Client: Which surface of the Kleczkowskavirus head-tail adaptor protein does this 78-residue minibinder cover?

Target sequence: MANILDETIEAEAVPVDVLRQSAGAYVHGEWVPGVETPETITATVQPVTGKELRDMEEGVRNEARFSLWTRSAIATDEFVIYGGSKYRVMTSIPRPEGGFTKAILGLTNS

Starting binder: SSWIHEEIFAGLQILVRRLARTDRRGFKRDIRRFIRRAEEEFMSESVAQQLLDALDGFSFSNSINDLIDDLQDVLDNN

Backbone model:
């Protein structure tokens, strides 16, 4: 039986790239910095709502831009490429009962 | 609050935004159908009626963002 929540959320899902972060390491005595490795996931992305912003702490509120839902793994401090721009995963809250992880994407520091 | 209401709200905001762009004639009909289906499986009749009341009071002379916030408030408060 199709889940009505799956029908709505999944119908809007698009491919996005997540930049997975690796740690740096010493190789033969030289430091080799970590790298970002892109991985394409399927995710649904919507603007944060006024209610969501009002519930956030002031510092987070100024940076938050999108809510994201995905069945893929996504973690705080990974990055997401969406609409040609790079966003930081500010929060990631798994909901195993619903089958989706919800994340907040925010502006990157520069 | 509950994970079920968070998922219902995710579906509602998606549907509201999509229909506002693509099918304003069917806007209320299709959103009512979603709410009634969610009621059958996931939420109480009282919560469903509060969502329906917010939808019934909406018109496109007002912002869909205000409707989205109202629907979220119903689900967050129940």
């Amino acid at each position: 039986m199709a889940n009505i929540l799956d029908e709505t959320i999944e119908a809007e899902a698009v491919p996005v790239d997540v930049l997975r972060q690796s740690a740096g390491a010493y190789v033969h005595g030289e430091w080799v910095p970590g790298v970002e490795t892109p991985e394409t996931i399927t995710a649904t992305v919507q603007p944060v709502t006024g209610k969501e912003l009002r519930d956030m702490e002031e510092g987070v509120r100024n940076e938050a831009r999108f809510s994201l839902w995905t069945r893929s793994a996504i973690a705080t401090d990974e990055f997401v490429i969406y609409g040609g721009s790079k966003y930081r995963v500010m929060t990631s809250i798994p909901r195993p009962e619903g089958g989706f992880t919800k994340a907040i994407l925010g502006l990157t520091n520069s | 609050s509950s994970w079920i209401h968070e998922e219902i709200f995710a579906g509602l905001q998606i549907l509201v935004r999509r229909l506002a762009r693509t099918d304003r004639r069917g806007f209320k009909r299709d959103i009512r159908r979603f709410i009634r289906r969610a009621e059958e499986e996931f939420m109480s009749e009282s919560v469903a009626q509060q969502l329906l009341d917010a939808l019934d009071g909406f018109s496109f002379s007002n912002s869909i963002n205000d409707l989205i916030d109202d629907l979220q408030d119903v689900l967050d408060n129940n």

Consultant: The binder's first two helices cover a largely hydrophobic target patch, including Ile4, Leu5, Thr8, Ile9, Trp69 and Phe100, bordered by Glu12 and Gln46. Its fourth helix meets the target's polar stretch from Thr49 to Arg54. All structures and binding effects here are computed and would need experimental confirmation.

Client: In helix 1, Glu7 touches target Leu5 and Phe100, and Gln13 touches target Gln46. Is complex formation favoured or disfavoured by glutamate 7 to isoleucine with glutamine 13 to serine?

Consultant: Disfavoured, by prediction. Ile7 keeps those partners and adds target Met1, but Ser13 loses Gln46. That loss may outweigh the added packing, though neither replacement is isolated.

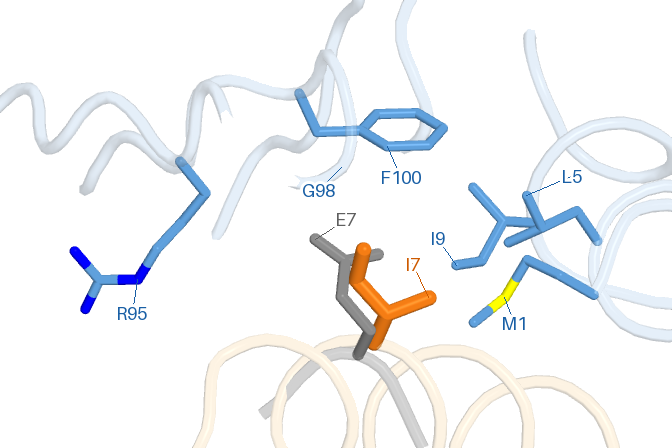
Glutamate 7 to isoleucine near target Met1, Leu5 and Phe100, with the old side chain gray, the new orange and target residues blue. In every panel, a dashed line is a polar contact in that particular model; only those that persist from model to model count as bonds in the text.

Client: I need a binder at least as good as the running best. Does glutamate 7 to methionine with glycine 11 to alanine clear that bar? Gly11 only grazes target Thr8 and Ile9.

Consultant: Yes, it is predicted to surpass it, becoming the running best. Met7 rests against target Ile9 and Phe100, and Ala11 against target Leu5 and Thr8. Binder Phe34 and Phe42 also reach Leu5. Together, the replacements probably fill the hydrophobic patch better.

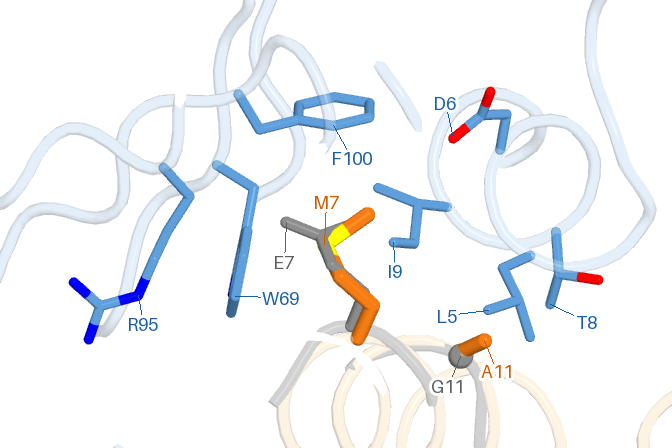
Glutamate 7 to methionine and glycine 11 to alanine near target Leu5, Thr8, Ile9 and Phe100.

Client: What's the likely effect of isoleucine 8 to arginine with arginine 18 to phenylalanine? Ile8 contacts target Leu5, and Arg18 forms a salt bridge with target Glu12.

Consultant: Likely a large loss in binding. Arg8 hardly reaches Leu5, and Phe18 lies against Glu12 without balancing its charge. Either mismatch could contribute.

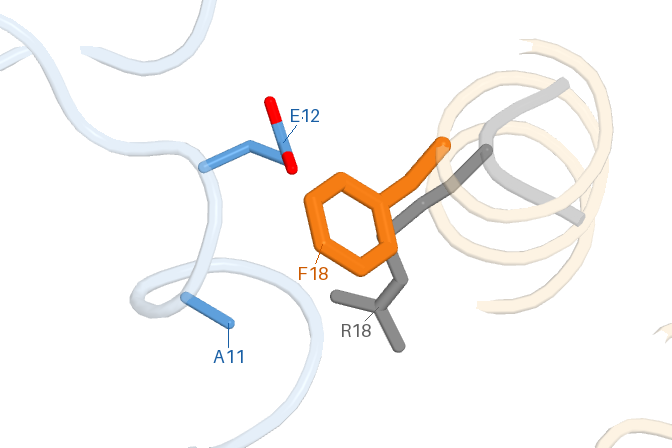
Arginine 18 to phenylalanine near target Ala11 and Glu12.

Client: Is glutamine 13 to serine with phenylalanine 42 to glutamate harmful or helpful? Gln13 meets target Gln46; Phe42, in helix 2, meets target Asn3 and Leu5.

Consultant: Harmful, as modelled. Glu42 keeps Leu5 and hydrogen-bonds to Asn3, but Ser13 scarcely reaches Gln46, and binder Arg17 loses its hydrogen bond there. Ser13 features in both this setback and the first, suggesting it is too short.

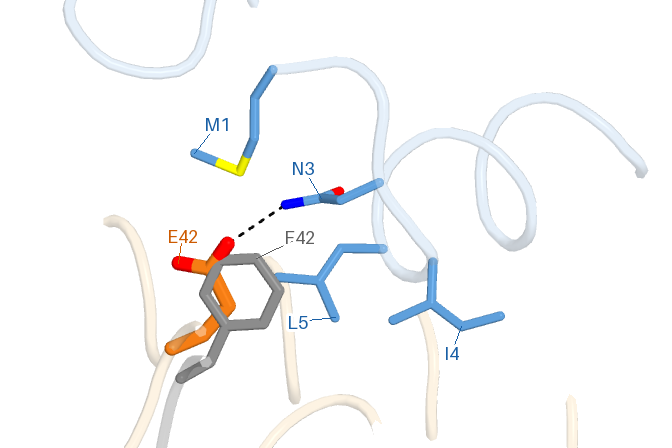
Phenylalanine 42 to glutamate near target Asn3 and Leu5.

Client: Imagine the running best with only valine 16 to isoleucine, at a helix 1 position lacking steady target contact. How would affinity compare?

Consultant: Predicted affinity is comparable, so valine stays. Ile16 is also off the interface, and a new salt bridge from binder Arg21 to target Glu12 brings no evident benefit.

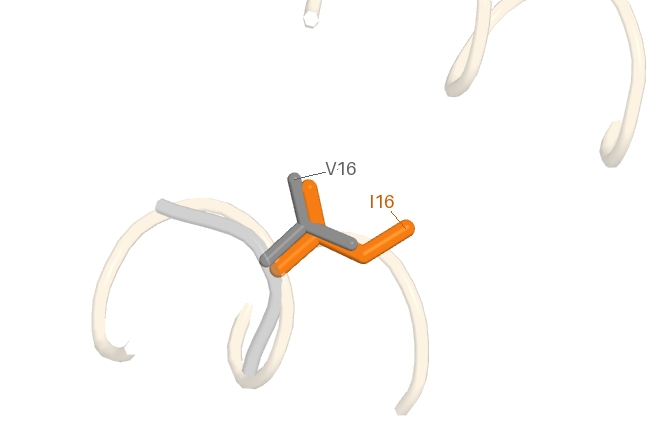
Valine 16 to isoleucine, with no target residue close enough to draw.

Client: Is binding favoured or disfavoured by glutamine 13 to histidine, beside target Gln46, with phenylalanine 34 to lysine? Phe34, in helix 2, covers target Ile4, Leu5 and Thr8.

Consultant: Disfavoured, in the prediction. His13 retains Gln46, although binder Arg17 loses its hydrogen bond there. Lys34 hydrogen-bonds to Thr8, probably a poor exchange for the ring's hydrophobic cover.

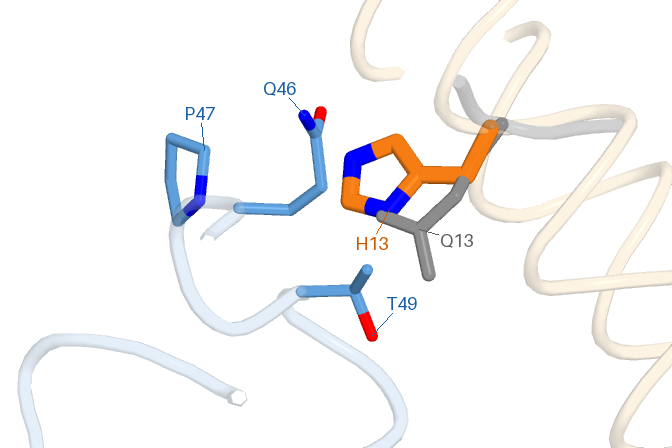
Glutamine 13 to histidine near target Gln46, Pro47 and Thr49.

Client: Binder Ser46, in helix 3, makes no lasting target contact. Is serine 46 to aspartate at least as good as the running best?

Consultant: Yes, a predicted match, though it is not carried forward. Asp46 also stays clear of the target, which presumably explains the tie.

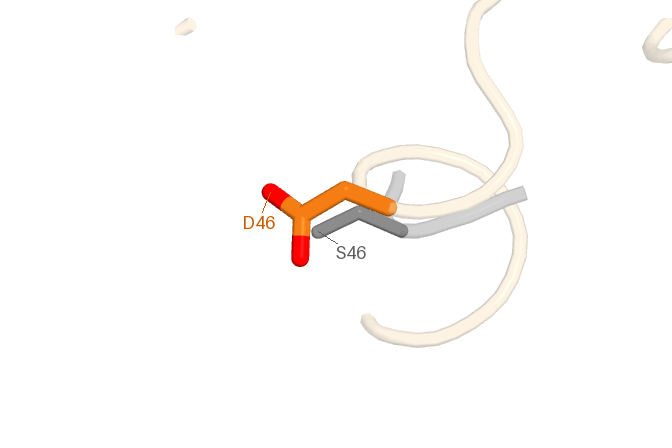
Serine 46 to aspartate, with no target residue close enough to draw.

Client: What should I expect from isoleucine 4 to leucine, arginine 17 to glutamate and arginine 18 to asparagine? Binder Ile4 brushes target Leu5, Arg17 engages target Gln46 and Pro47, and Arg18 pairs with target Glu12.

Consultant: Likely a loss in binding. Leu4 behaves much as before, but Glu17 and Asn18 only skim those partners. Losing the arginines' hydrogen bond and salt bridge is a plausible cause.

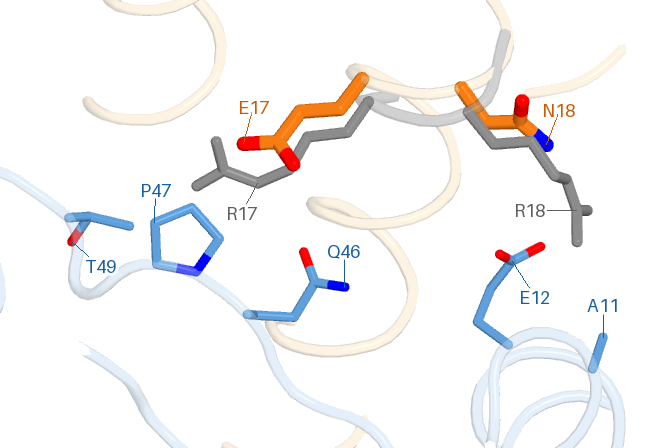
Arginine 17 to glutamate and arginine 18 to asparagine near target Glu12, Gln46 and Pro47.

Client: Does combining isoleucine 8 to valine, phenylalanine 34 to asparagine and glutamate 41 to asparagine harm or help? Ile8 touches target Leu5, Phe34 spans target Ile4, Leu5 and Thr8, and Glu41 grazes target Asn3.

Consultant: It is predicted to harm greatly. Val8 keeps Leu5, but Asn34 retains just a glancing contact with Ile4, and Asn41 has no steady partner. Uncovering the hydrophobic patch may explain much of this.

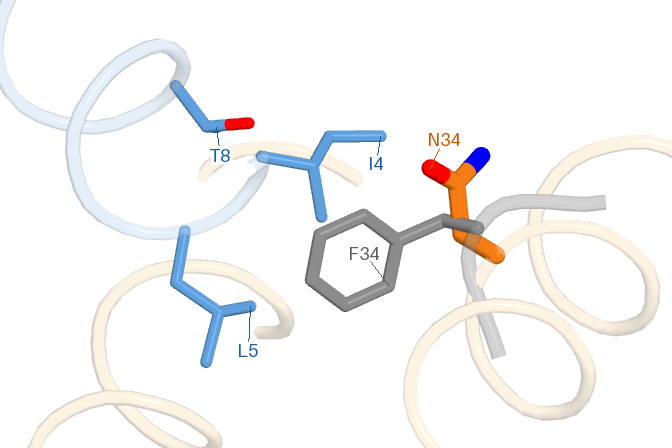
Phenylalanine 34 to asparagine near target Ile4, Leu5 and Thr8.

Client: Suppose the only difference is phenylalanine 42 to asparagine, removing the ring beside target Asn3 and Leu5. How would affinity compare?

Consultant: Roughly unchanged, as computed; phenylalanine stays. Asn42 merely brushes Leu5, so this ring seems dispensable.

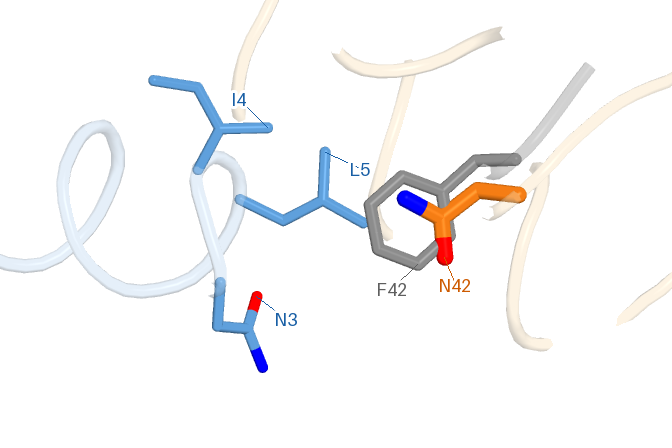
Phenylalanine 42 to asparagine near target Asn3, Ile4 and Leu5.

Client: Binder Glu6 forms a salt bridge with target Arg95. Does glutamate 6 to aspartate favour or disfavour the complex?

Consultant: Neither, by prediction, and glutamate remains. Asp6 keeps the bridge, so either side-chain length apparently serves.

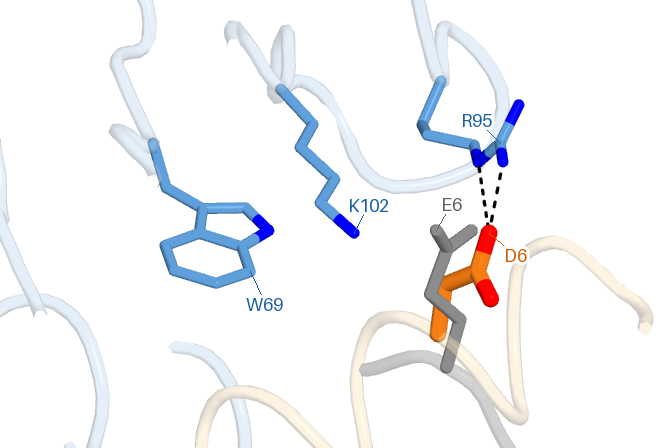
Glutamate 6 to aspartate near target Trp69, Arg95 and Lys102.

Client: Does methionine 7 to leucine, with isoleucine 14 to threonine and phenylalanine 42 to methionine, at least equal the running best? Met7 contacts target Ile9 and Phe100; Ile14, target Ile9, Glu12, Thr44 and Gln46; Phe42, target Asn3 and Leu5.

Consultant: No, predicted binding falls far short. Met42 keeps its partners and Thr14 hydrogen-bonds to Gln46, but Leu7 trades Ile9 for target Trp69. Binder Thr14 and Ala10 also lose Ile9, while Ala11 gains it. This rearranged packing may be responsible, but the trial singles out no replacement.

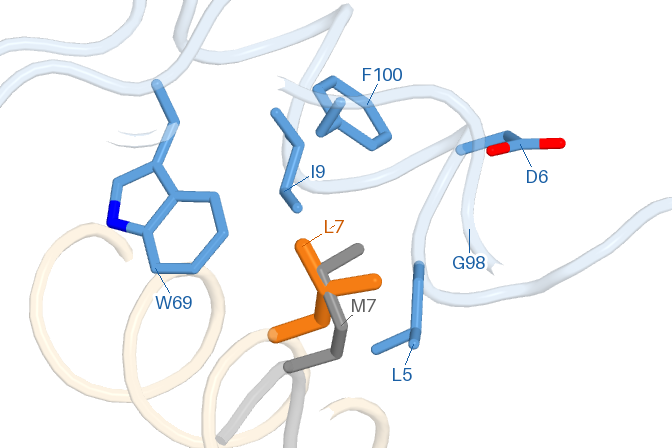
Methionine 7 to leucine near target Ile9, Trp69 and Phe100.

Client: In helix 2, Arg37 leans on target Ile4. What's the likely effect of arginine 37 to serine?

Consultant: Likely no real change, so arginine stays. Ser37 nearly loses Ile4, suggesting that contact contributes little.

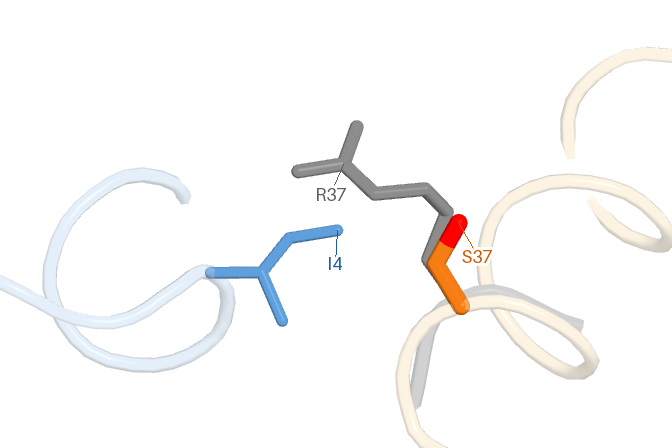
Arginine 37 to serine near target Ile4.

Client: Is methionine 7 to alanine with isoleucine 14 to glycine harmful or helpful? That trims side chains touching target Ile9, Phe100, Glu12, Thr44 and Gln46.

Consultant: Roughly neutral, as modelled, and not adopted. Ala7 meets target Trp69, while Gly14 makes only faint contacts. New hydrogen bonds to Gln46 from binder Ala10 and Gln13 might compensate, but others disappear, so the contacts don't fully explain this.

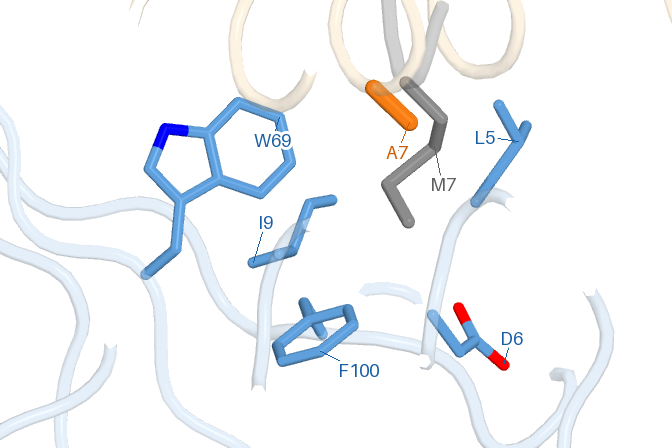
Methionine 7 to alanine near target Ile9, Trp69 and Phe100.

Client: Picture only isoleucine 14 to valine, shortening the side chain among target Ile9, Glu12, Thr44 and Gln46. How would affinity compare?

Consultant: Predicted affinity is higher, making this the running best. Val14 keeps just Glu12 and Gln46, and binder Arg21 forms a salt bridge with Glu12. A smaller hydrophobic group may seat the helix better. The bridge alone is a doubtful explanation, since it also appears in the neutral position 16 trial.

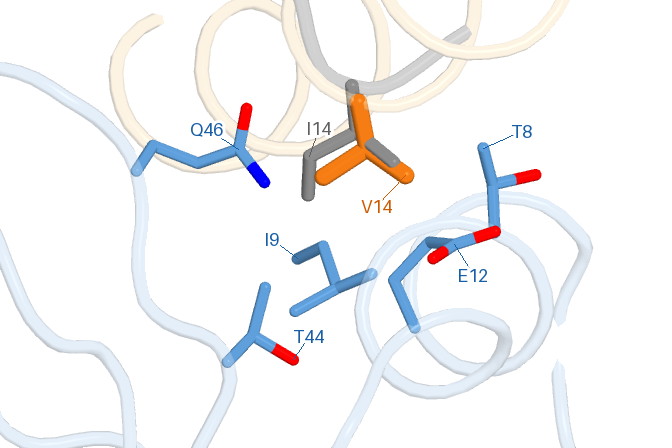
Isoleucine 14 to valine near target Ile9, Glu12, Thr44 and Gln46.

Client: Binder Asn77, in helix 4, has no regular target partner. Is complex formation favoured or disfavoured by asparagine 77 to serine?

Consultant: Neither; predicted formation is unaffected and asparagine stays. Binder Asp76 gains contact with target Lys51, but Ser77 remains off the interface, which fits the tie.

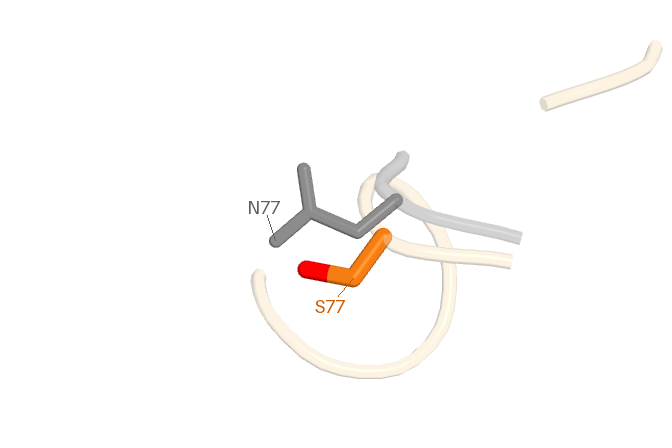
Asparagine 77 to serine, with no target residue close enough to draw.

Client: Does alanine 11 to isoleucine with phenylalanine 34 to leucine meet the standard of the running best? Both current residues touch target Leu5 and Thr8, and Phe34 also touches target Ile4.

Consultant: No, it is predicted to fall far below. Ile11 adds target Ile9, but binder Met7 and Ala10 lose it, and Leu34 keeps only Ile4. Crowding at 11, reduced cover at 34, or both could be responsible.

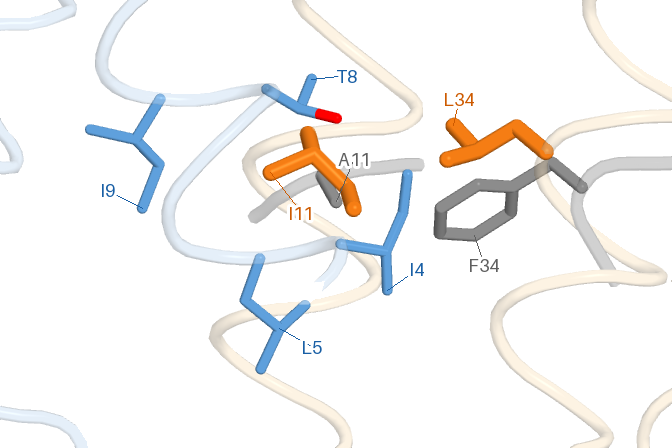
Alanine 11 to isoleucine and phenylalanine 34 to leucine near target Ile4, Leu5, Thr8 and Ile9.

Client: Binder Ile8 sits against target Leu5. What is isoleucine 8 to tryptophan likely to do?

Consultant: A large loss in binding is expected. Trp8 still meets Leu5, but contacts shift elsewhere: binder Ala10 loses target Ile9, and Arg21 its bridge to target Glu12. The bulky ring probably displaces helix 1.

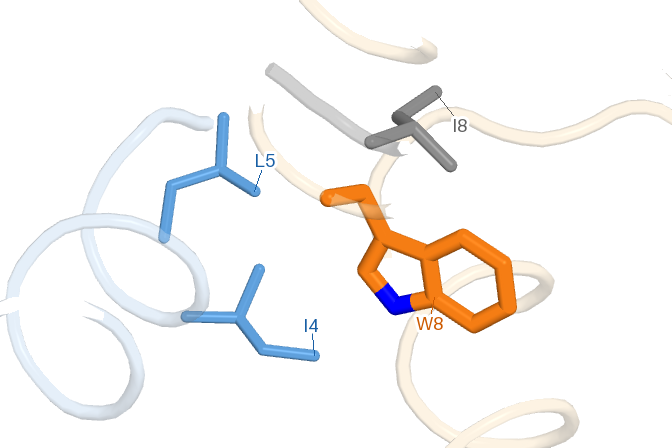
Isoleucine 8 to tryptophan near target Ile4 and Leu5.

Client: Are phenylalanine 9 to alanine, valine 16 to isoleucine and aspartate 73 to glutamate together harmful or helpful? Phe9 touches target Thr49, Val16 has no steady partner, and Asp73, in helix 4, touches target Lys51.

Consultant: Helpful, by prediction, and all are kept. Ala9 gives up Thr49, Ile16 stays off the target, and Glu73 retains Lys51. Binder Trp3 moves from target Glu97 and Gly98 onto Trp69, Phe100 and Lys102. That aromatic packing may explain the gain, though which replacement causes it is unclear; Ile16 alone is neutral in its earlier trial.

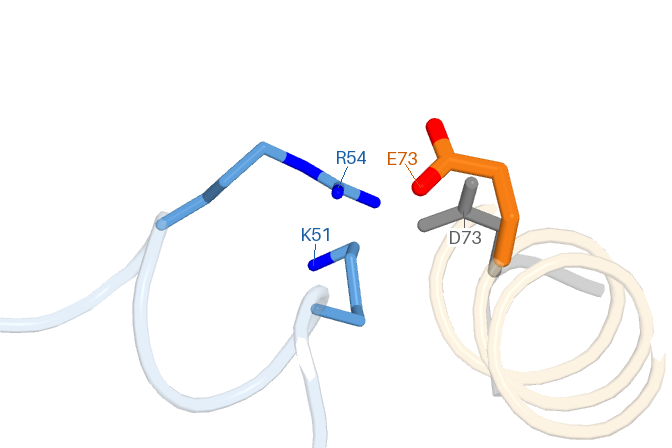
Aspartate 73 to glutamate near target Lys51 and Arg54.

Client: Which design is best overall?

Consultant: The one carrying Met7, Ala9, Ala11, Val14, Ile16 and Glu73. It is predicted to bind far better than the start, with a confidently modelled interface.

Its sequence: SSWIHEMIAAALQVLIRRLARTDRRGFKRDIRRFIRRAEEEFMSESVAQQLLDALDGFSFSNSINDLIDDLQEVLDNN

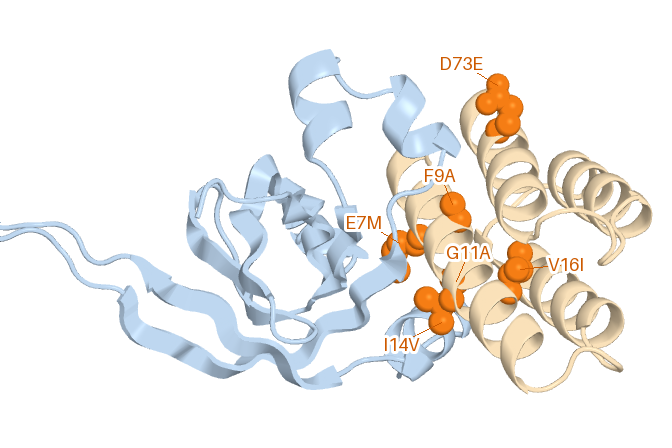
The final complex, with the target pale blue, the binder pale orange and side chains that differ from the start as orange spheres.

Client: What does this target want from a binder?

Consultant: The predictions favour well-fitted hydrophobic cover from binder Trp3, Met7, Ile8 and Phe34, with small alanines at 10 and 11 and a compact valine at 14. Around this, they favour binder Gln13 and Arg17 beside target Gln46 and Pro47, and arginines at 18 and 21 facing target Glu12. Helix 4 keeps acidic residues facing target Lys51 and Arg54, though no trial tests whether they are needed.

Binder positions 6, 16, 37, 42, 46 and 77 tolerate the single replacements tried. The predictions argue most directly against tryptophan at 8. From combined replacements, and so less certainly, they also discourage enlarging Ala11, shortening Gln13, removing the ring at 34 and giving up the arginines at 17 and 18.